# Engineering a minibinder against a bacterial DNA methyltransferase

The target is a bacterial site-specific DNA-methyltransferase (adenine-specific).

Target sequence: MNQASPLRYPGGKAAMAGLLGQIRKLNGLGSYSVAEPFAGGAGASLSLLFREETSEIHINDADGAIHDFWWSLTNRPEQFSKLLKKTRVSMAEWRRQRDTYRSNDRRLSRLTRGFSAFYLNRCNRSGIIMNGGPIGGINQTGDWLIDARFNKEELHRRCQKIAEYRDRIFVTDRDGIDFVRDQDASRTFYFIDPPYFEKGKTLYLNALDHEYHKRLAGQLRSMNDDAWVLTYDDCREIRQLYRGWATIRPFGLRYAAAERRSGREIMITPKWMHLPTTQRSDAIDW

Starting binder sequence: MNPEIEQLNEMVERLREQPEPDPAALRQLRHLIIGEEAEAKNGEVSPEASAEGIEDLRRKLEALE

A model of the two together, with the target as the first chain:
Amino acid sequence: MNQASPLRYPGGKAAMAGLLGQIRKLNGLGSYSVAEPFAGGAGASLSLLFREETSEIHINDADGAIHDFWWSLTNRPEQFSKLLKKTRVSMAEWRRQRDTYRSNDRRLSRLTRGFSAFYLNRCNRSGIIMNGGPIGGINQTGDWLIDARFNKEELHRRCQKIAEYRDRIFVTDRDGIDFVRDQDASRTFYFIDPPYFEKGKTLYLNALDHEYHKRLAGQLRSMNDDAWVLTYDDCREIRQLYRGWATIRPFGLRYAAAERRSGREIMITPKWMHLPTTQRSDAIDW
Amino acid sequence: MNPEIEQLNEMVERLREQPEPDPAALRQLRHLIIGEEAEAKNGEVSPEASAEGIEDLRRKLEALE
């Protein structure tokens, strides 16, 4: 199984699926559902579901158009497939889909809004939907054009597989903290990978301010007996929110033929949770 | 040239111009580079078109970390 998600999201989440599976097994959490409060491309949850390591997944994203995409795949899969097949991949259509996405017009169906987000995600460089530019540039020059990452047959196959699992996929558009609070924590394994830093900066694509991250930490502090795994960049501000009451473990993601640990991220868990020892996968420097 | 690699390289160069690059921006860039490598391994693009560029991006990013 190559790529589970039809969306192009920053990598690393799919690489986490193996480690998350090990954590779930080590702690006897195989019967727990998997929930992503800030799902985005949902790569980790989908990977665990397709590997049959969980019976159901809960995908939450407060971005209305991203939610509408996941909703459409699970509630209107045949109509989504029709749009995928018939919609041209061209600069003229890209401009129409961009206008649809930017309008945020509530009179449009969820299918129409969700498809616009998907379309831009596949056509834009690095999958950047808001403020992103098309692959090949506005003038469509060079060897790689707007359709370079829009293989309709492959994308249909991924979407169809997700639709086959639709009875085991639950989609919501709640605020991430409200979503965490609303789940039955006694039966839920949370994978929490929130965006960090202030809205509106285009380089690093964060959508949440520091006060949001403080409120998230407060919510998780009340859940010391529940099963959650939180990932962040390794920075002092985040460590200070969790120091003294949660486990903070540094780890790295490997890419290319790196000999040294490349970049430091932190995994944060409640103290009761057992973590694997120093065994490493090809993708994770643990 | 792979335009994803070109964009990622522009983003890395912008960070290299900063005296103290934002750790969250470094993380996002790392994850974008990992995503591009994964797309190449899954056959969405030719691995040869991306491999050298990804290695160069990795080295540049690690120098900032």

All structures and binding effects described here are computed estimates and would need to be confirmed by experiment.

(1) The first variant changes helix 2 of the binder with Q28R, R30Y and H31E. Q28 grazes target L203, while R30 lies against target Y255 and G263 and forms a salt bridge with E265. H31 contacts target P10 and L253 and hydrogen-bonds to E265 and the G11 backbone. Predicted binding is weaker, so the starting design remains the running best. The variant cannot be placed reliably on the target. Losing a positive charge and adding a negative one near target E265 is a plausible cause, although the changes are not tested separately.

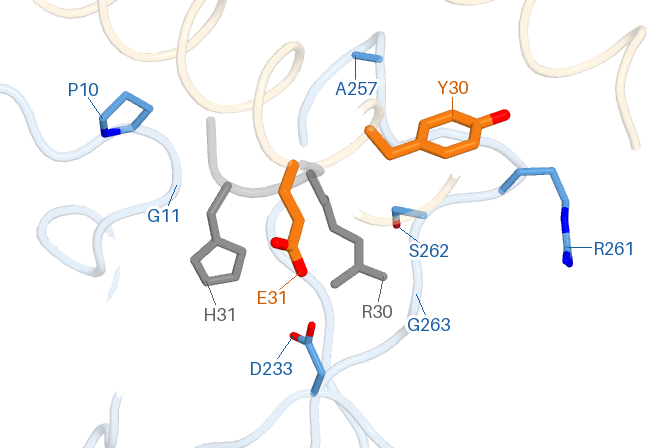
H31E and R30Y near target P10, G11, D233 and G263, with old side chains in gray, new ones in orange and target residues in blue. Throughout, dashed lines are the polar contacts of just the one model drawn; the text follows the consensus of the predictions, so the two can differ.

(2) I34Q replaces a helix 2 isoleucine that rests against target G11, L253 and Y255. The change is predicted to weaken binding and is not kept. No dependable bound structure emerges, but the result suggests that, in the starting arrangement, the target's leucine and tyrosine are better matched by a hydrocarbon side chain than by a polar amide.

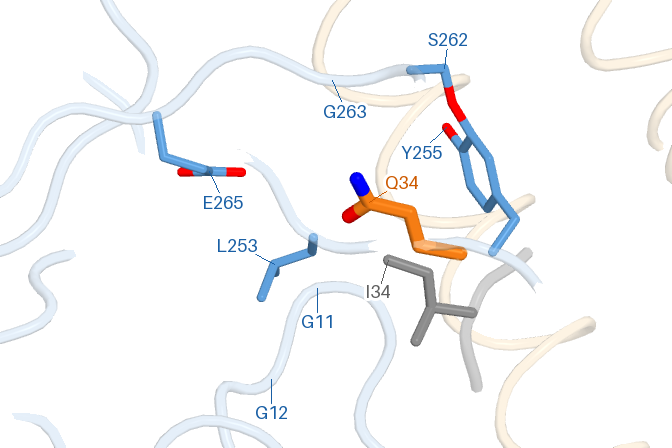
I34Q beside target G11, L253 and Y255.

(3) This variant combines Q7F in helix 1 with R30E and I34Q in helix 2. Q7 lies along target R125 and hydrogen-bonds to it, R30 pairs with target E265, and I34 touches target G11, L253 and Y255. Predicted binding is much stronger, and the variant becomes the running best. The binder shifts, with F7 spreading across target R125, S126, I128 and L203 and E30 forming a salt bridge with target R264. Q34 only brushes target Y255, while binder R27 trades a salt bridge to target D193 for one to D233. Burial of the phenyl ring and the new charge pairs may explain the gain. Since I34Q alone is unfavorable, it is probably tolerated here rather than helpful.

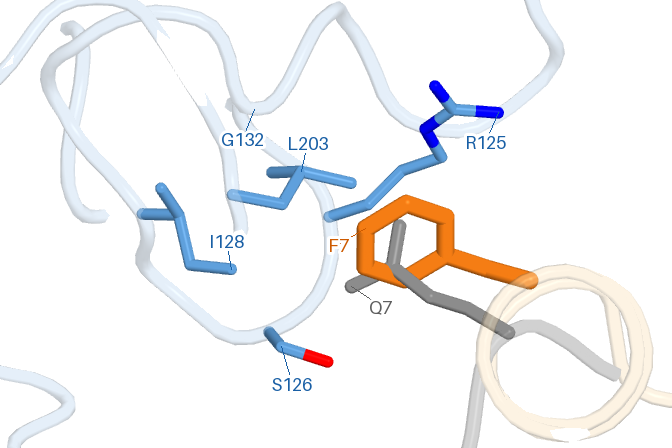
Q7F among target R125, S126, I128 and L203.

(4) F7D, H31R and A38M are introduced together. In the running best, F7 covers the target patch around I128. On helix 2, H31 touches target G11 and Y196 and hydrogen-bonds to D233, and A38 meets target Y255. The combination is predicted to be strongly deleterious and is discarded. With no reliable complex to inspect, the cause is uncertain. Aspartate would put a charge on a partly nonpolar patch, and the longer arginine and methionine could crowd their sites.

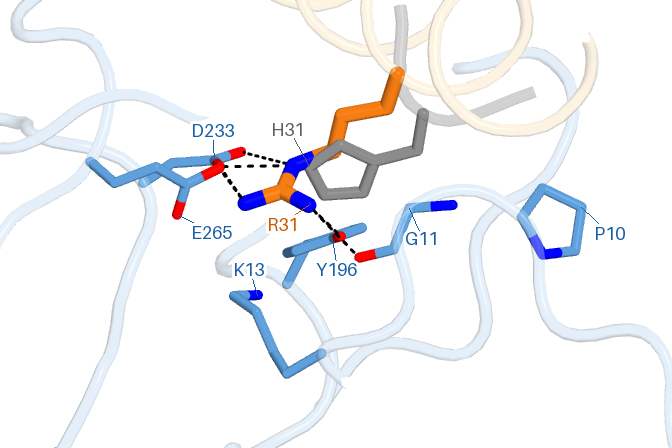
H31R near target G11, Y196 and D233.

(5) The next variant carries R14A, E44R and R58M. R14 in helix 1 leans on target Y204, loop residue E44 forms salt bridges with target R122 and R158, and R58 in helix 3 has no consistent partner. These changes are predicted to diminish binding sharply, and none is retained. The model finds no convincing placement for the binder. E44R is a natural suspect because it turns attraction to the target arginines into repulsion, but the other changes may contribute.

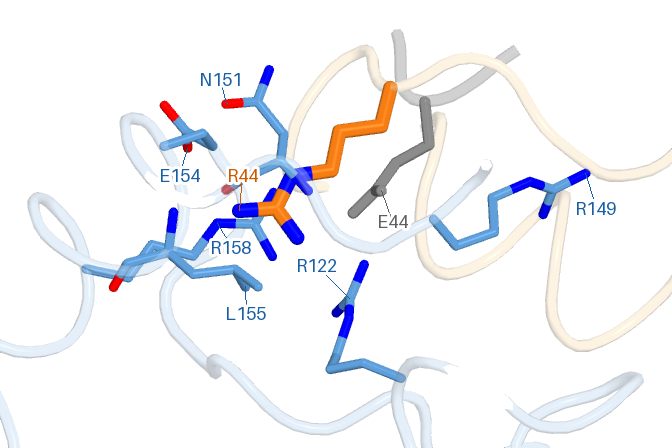
E44R near target R122 and R158, with the variant superimposed on the earlier design's pose.

(6) F7E alters only the helix 1 residue that covers target R125, S126, I128 and L203. Predicted binding is much weaker, so F7 stays. No well-defined complex results. Although glutamate might seem a good partner for target R125, the site apparently prefers a ring that can lie against the arginine and shield the neighboring hydrophobic side chains from water.

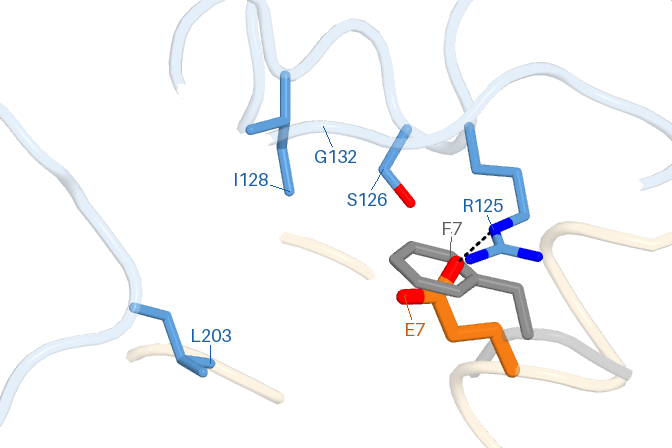
F7E beside target R125, S126, I128 and L203.

(7) H31N, A38V and K41Y all fall in helix 2. H31 contacts target G11, Y196 and D233, while A38 touches target Y255 and K41 only just reaches it. The set is predicted to be neutral, leaving the running best in place. N31 keeps the contact with target G11 but loses Y196 and the hydrogen bond to D233. V38 and Y41 both rest on target Y255. Elsewhere, binder E30 gains a salt bridge to target R261 as binder R27 loses its bridge to D233, so gains and losses may cancel.

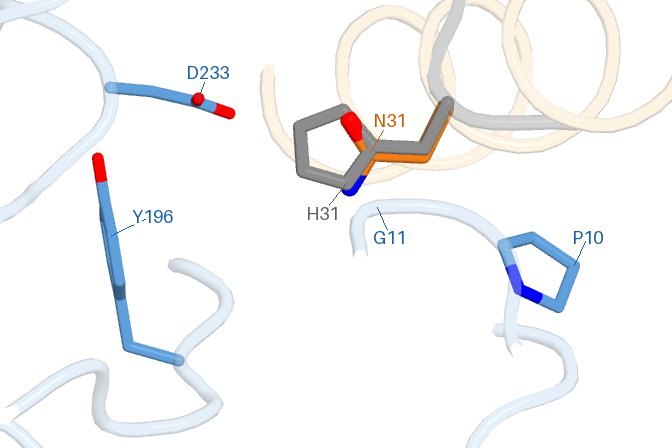
H31N with target P10, G11, Y196 and D233.

(8) L32H replaces a helix 2 leucine that sits against target P10 and I128. Predicted binding is essentially unchanged, and leucine is retained. H32 preserves those contacts and adds a hydrogen bond to target S126. The new bond may merely repay the cost of removing water from a more polar side chain.

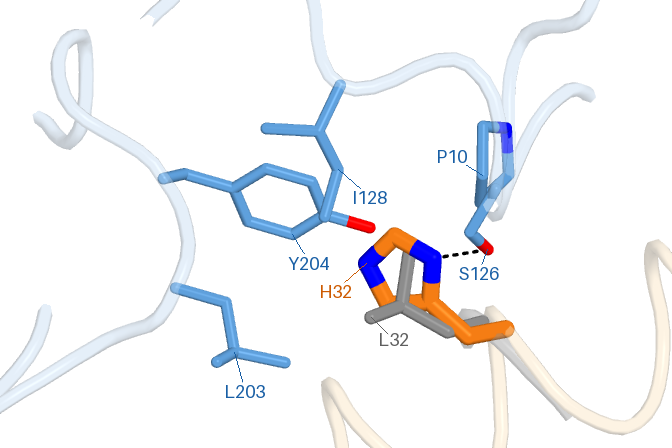
L32H near target P10, S126 and I128.

(9) R27K exchanges one basic residue for another in helix 2, where R27 forms a salt bridge with target D233. The change is predicted to have little effect on binding and is not adopted. K27 touches target Y196 and D233 without making the bridge. Either that bridge contributes little, or contact with the tyrosine compensates for it.

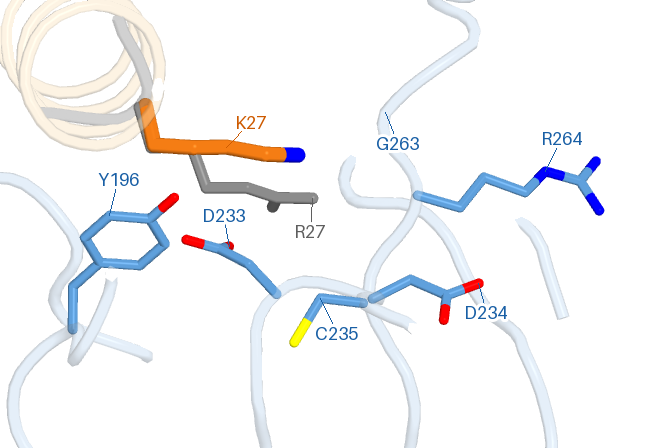
R27K near target Y196, D233 and R264.

(10) E37Y changes a helix 2 glutamate that touches target Y255 and A256 and hydrogen-bonds to the A256 backbone. It is predicted to strengthen binding and joins the running best. Y37 gives up the hydrogen bond and lies against target Y255, which binder I33 now also reaches. Binder R27 gains a salt bridge with target E265. An aromatic neighbor probably suits Y255 better than a carboxylate does, although the adjustments elsewhere may share in the gain.

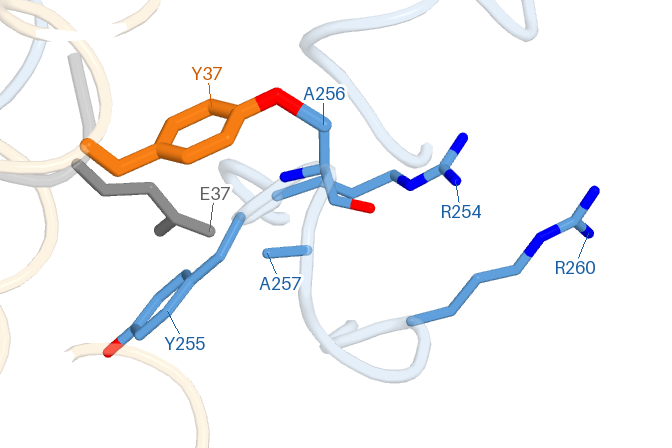
E37Y beside target R254, Y255 and A256.

(11) A24P places proline near the start of helix 2, where A24 makes no persistent contact with the target. The predicted effect is neutral, and alanine stays. P24 likewise has no regular partner. Proline is often tolerated in the first turn of a helix, where its missing backbone NH is not needed for helical hydrogen bonds, and that may apply here.

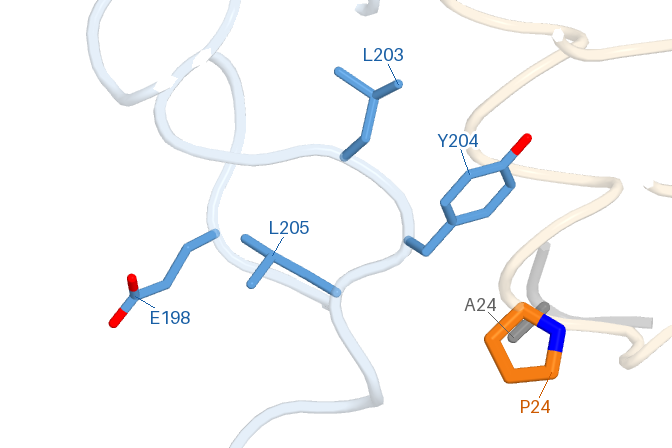
A24P with target L203, Y204 and L205.

(12) This variant combines E36S and E39F in helix 2 with L61I in helix 3. E36 forms a salt bridge with target R149, E39 pairs with target R8 and R149, and L61 has no lasting target contact. Predicted binding is far weaker, and the changes are dropped. The bound arrangement becomes uncertain. The likeliest explanation is that the target arginines lose their acidic partners, though the variant does not show which glutamate matters more.

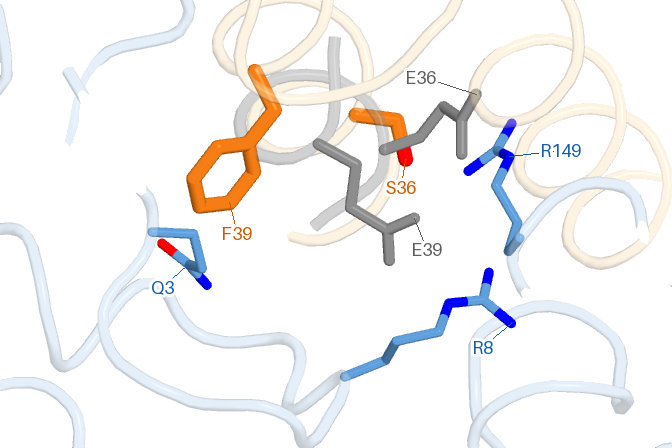
E39F and E36S near target Q3, R8 and R149, with the variant overlaid on the earlier design's pose.

(13) F7E is now made in the design containing Y37, where F7 contacts target R125, S126 and I128. The change is predicted to weaken binding greatly and is rejected. The binder moves, and E7 finds no stable partner. Binder E4 also loses its salt bridge to target R8 and its hydrogen bond to the S126 backbone, while binder P3 leaves target I135. These losses suggest that F7 helps hold the beginning of helix 1 in position.

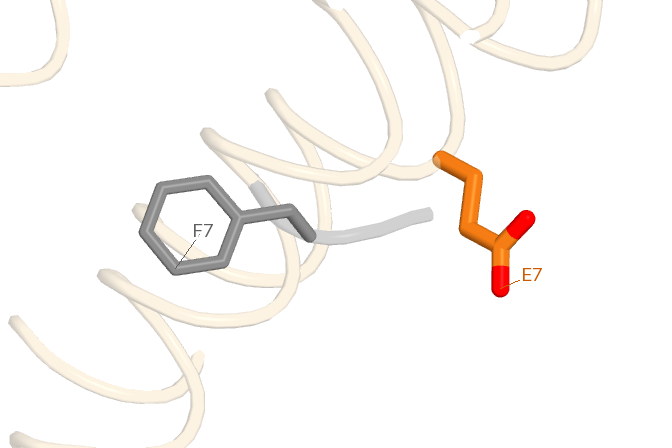
F7E, with the earlier binder superimposed on the variant's pose.

(14) Q34I, G35L and N42D are made along helix 2. Q34 touches target Y255 and hydrogen-bonds to the L253 backbone, G35 skims target P10, and N42 rests on target Q3. Together they are predicted to boost binding, and all are carried forward. The restored I34 contacts target L253 and Y255, and L35 reaches target R8 and Y9. D42 hydrogen-bonds to the backbone of target N2 and Q3 and forms a salt bridge with R158. Fuller packing, the added charge pair and leucine's greater helix propensity relative to glycine could all help, but their contributions cannot be separated.

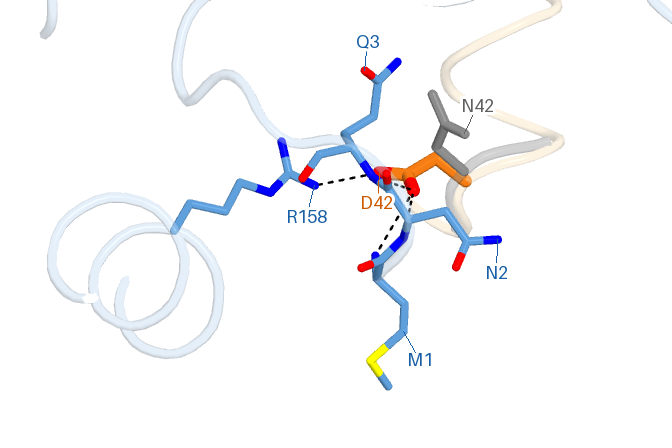
N42D beside target M1, N2, Q3 and R158.

(15) The next changes are Y37I and D42F in helix 2 and R58Q in helix 3. Y37 lies on target Y255, D42 engages target N2, Q3 and R158, and R58 now contacts target Y255 and E259. The variant is predicted to be deleterious and is set aside. I37 still meets target Y255, but F42 touches N2 and Q3 without the hydrogen bonds or salt bridge, and Q58 makes only glancing contact with target A258. The lost polar interactions at position 42 and lost packing at position 58 are both plausible causes.

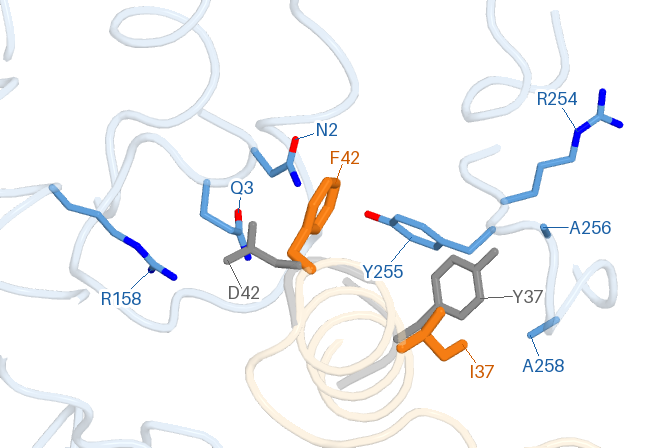
D42F and Y37I with target N2, Q3, R158 and Y255.

(16) R58E reverses the charge of the helix 3 residue lying against target Y255 and E259. Predicted binding is much weaker, so arginine is kept. E58 still touches target Y255 but no longer E259, which may repel it. The effect appears to spread, since binder R27 loses its salt bridge to target D233 and binder L32 loses contact with target S126.

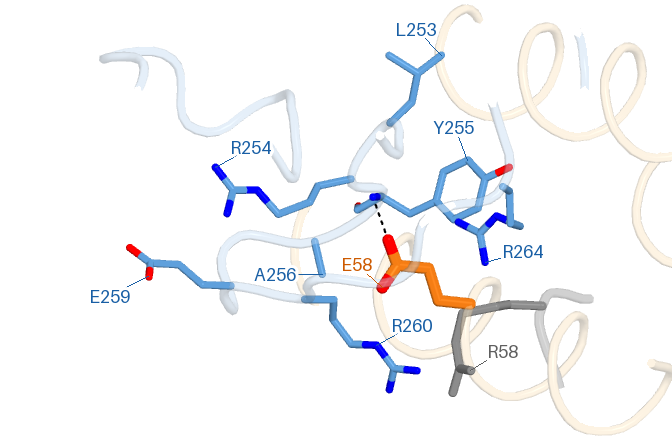
R58E near target Y255, E259 and R264.

(17) This variant combines M1R at the N terminus, F7W in helix 1 and I54F in helix 3. M1 and I54 lightly touch target W144 and Y255, respectively, while F7 sits on target R125, S126 and I128. The changes are predicted to diminish binding greatly and are not kept. The binder repositions so that R1 meets target A257 and binder I5 and N9 meet target Y255. Neither W7 nor F54 holds a target contact, and binder E4 loses its bridge to target R8. Tryptophan may be too bulky for the phenylalanine site, but its effect is not isolated.

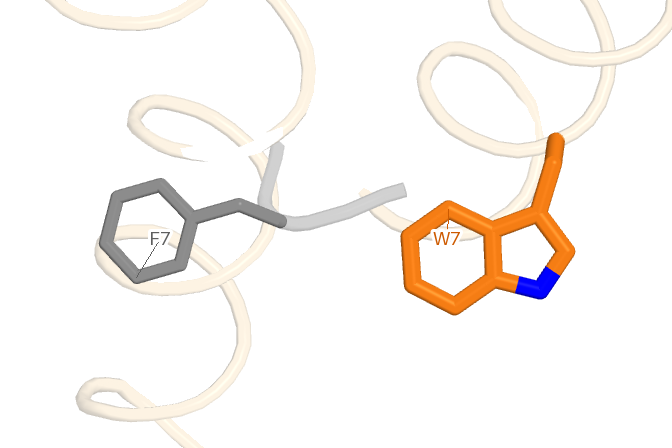
F7W, with the earlier binder overlaid on the variant's pose.

The best design overall is variant 14, whose predicted binding is much stronger than that of the starting design and whose interface is modelled with confidence. It carries Q7F, R30E, G35L, E37Y and N42D, with position 34 returned to isoleucine.

Final binder sequence: MNPEIEFLNEMVERLREQPEPDPAALRQLEHLIILEYAEAKDGEVSPEASAEGIEDLRRKLEALE

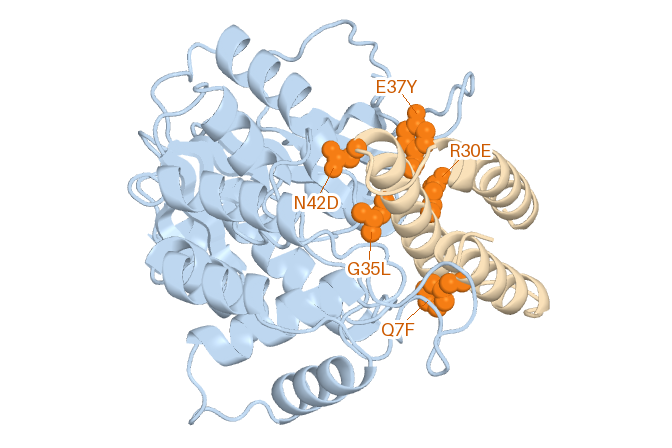
The final complex, with the target in pale blue, the binder in pale orange and side chains that differ from the start as orange spheres.

The predictions favor a binder that covers two partly nonpolar regions of this target. On helix 1, phenylalanine at position 7 fits against target R125, S126 and I128, supported by binder P3 and E4. On helix 2, hydrophobic side chains at positions 33 and 34 and a tyrosine at 37 gather around target Y255, while leucine at 35 adds packing against target R8 and Y9.

Around these regions, the predictions favor complementary charges. Acidic binder residues at 36 and 39 face the target's R8 and R149 patch, those at 42 and 44 face its R122 and R158 patch, and binder E30 pairs with target R261. Arginine suits position 58, beside target Y255 and E259. Positions 24, 27 and 32 accept the single substitutions tried with little predicted effect. The clearest things to avoid are glutamate at 7 or 58. Evidence from combined changes also argues against removing the acids at 36, 39, 42 and 44, placing a charged residue at 31, or enlarging position 7 to tryptophan.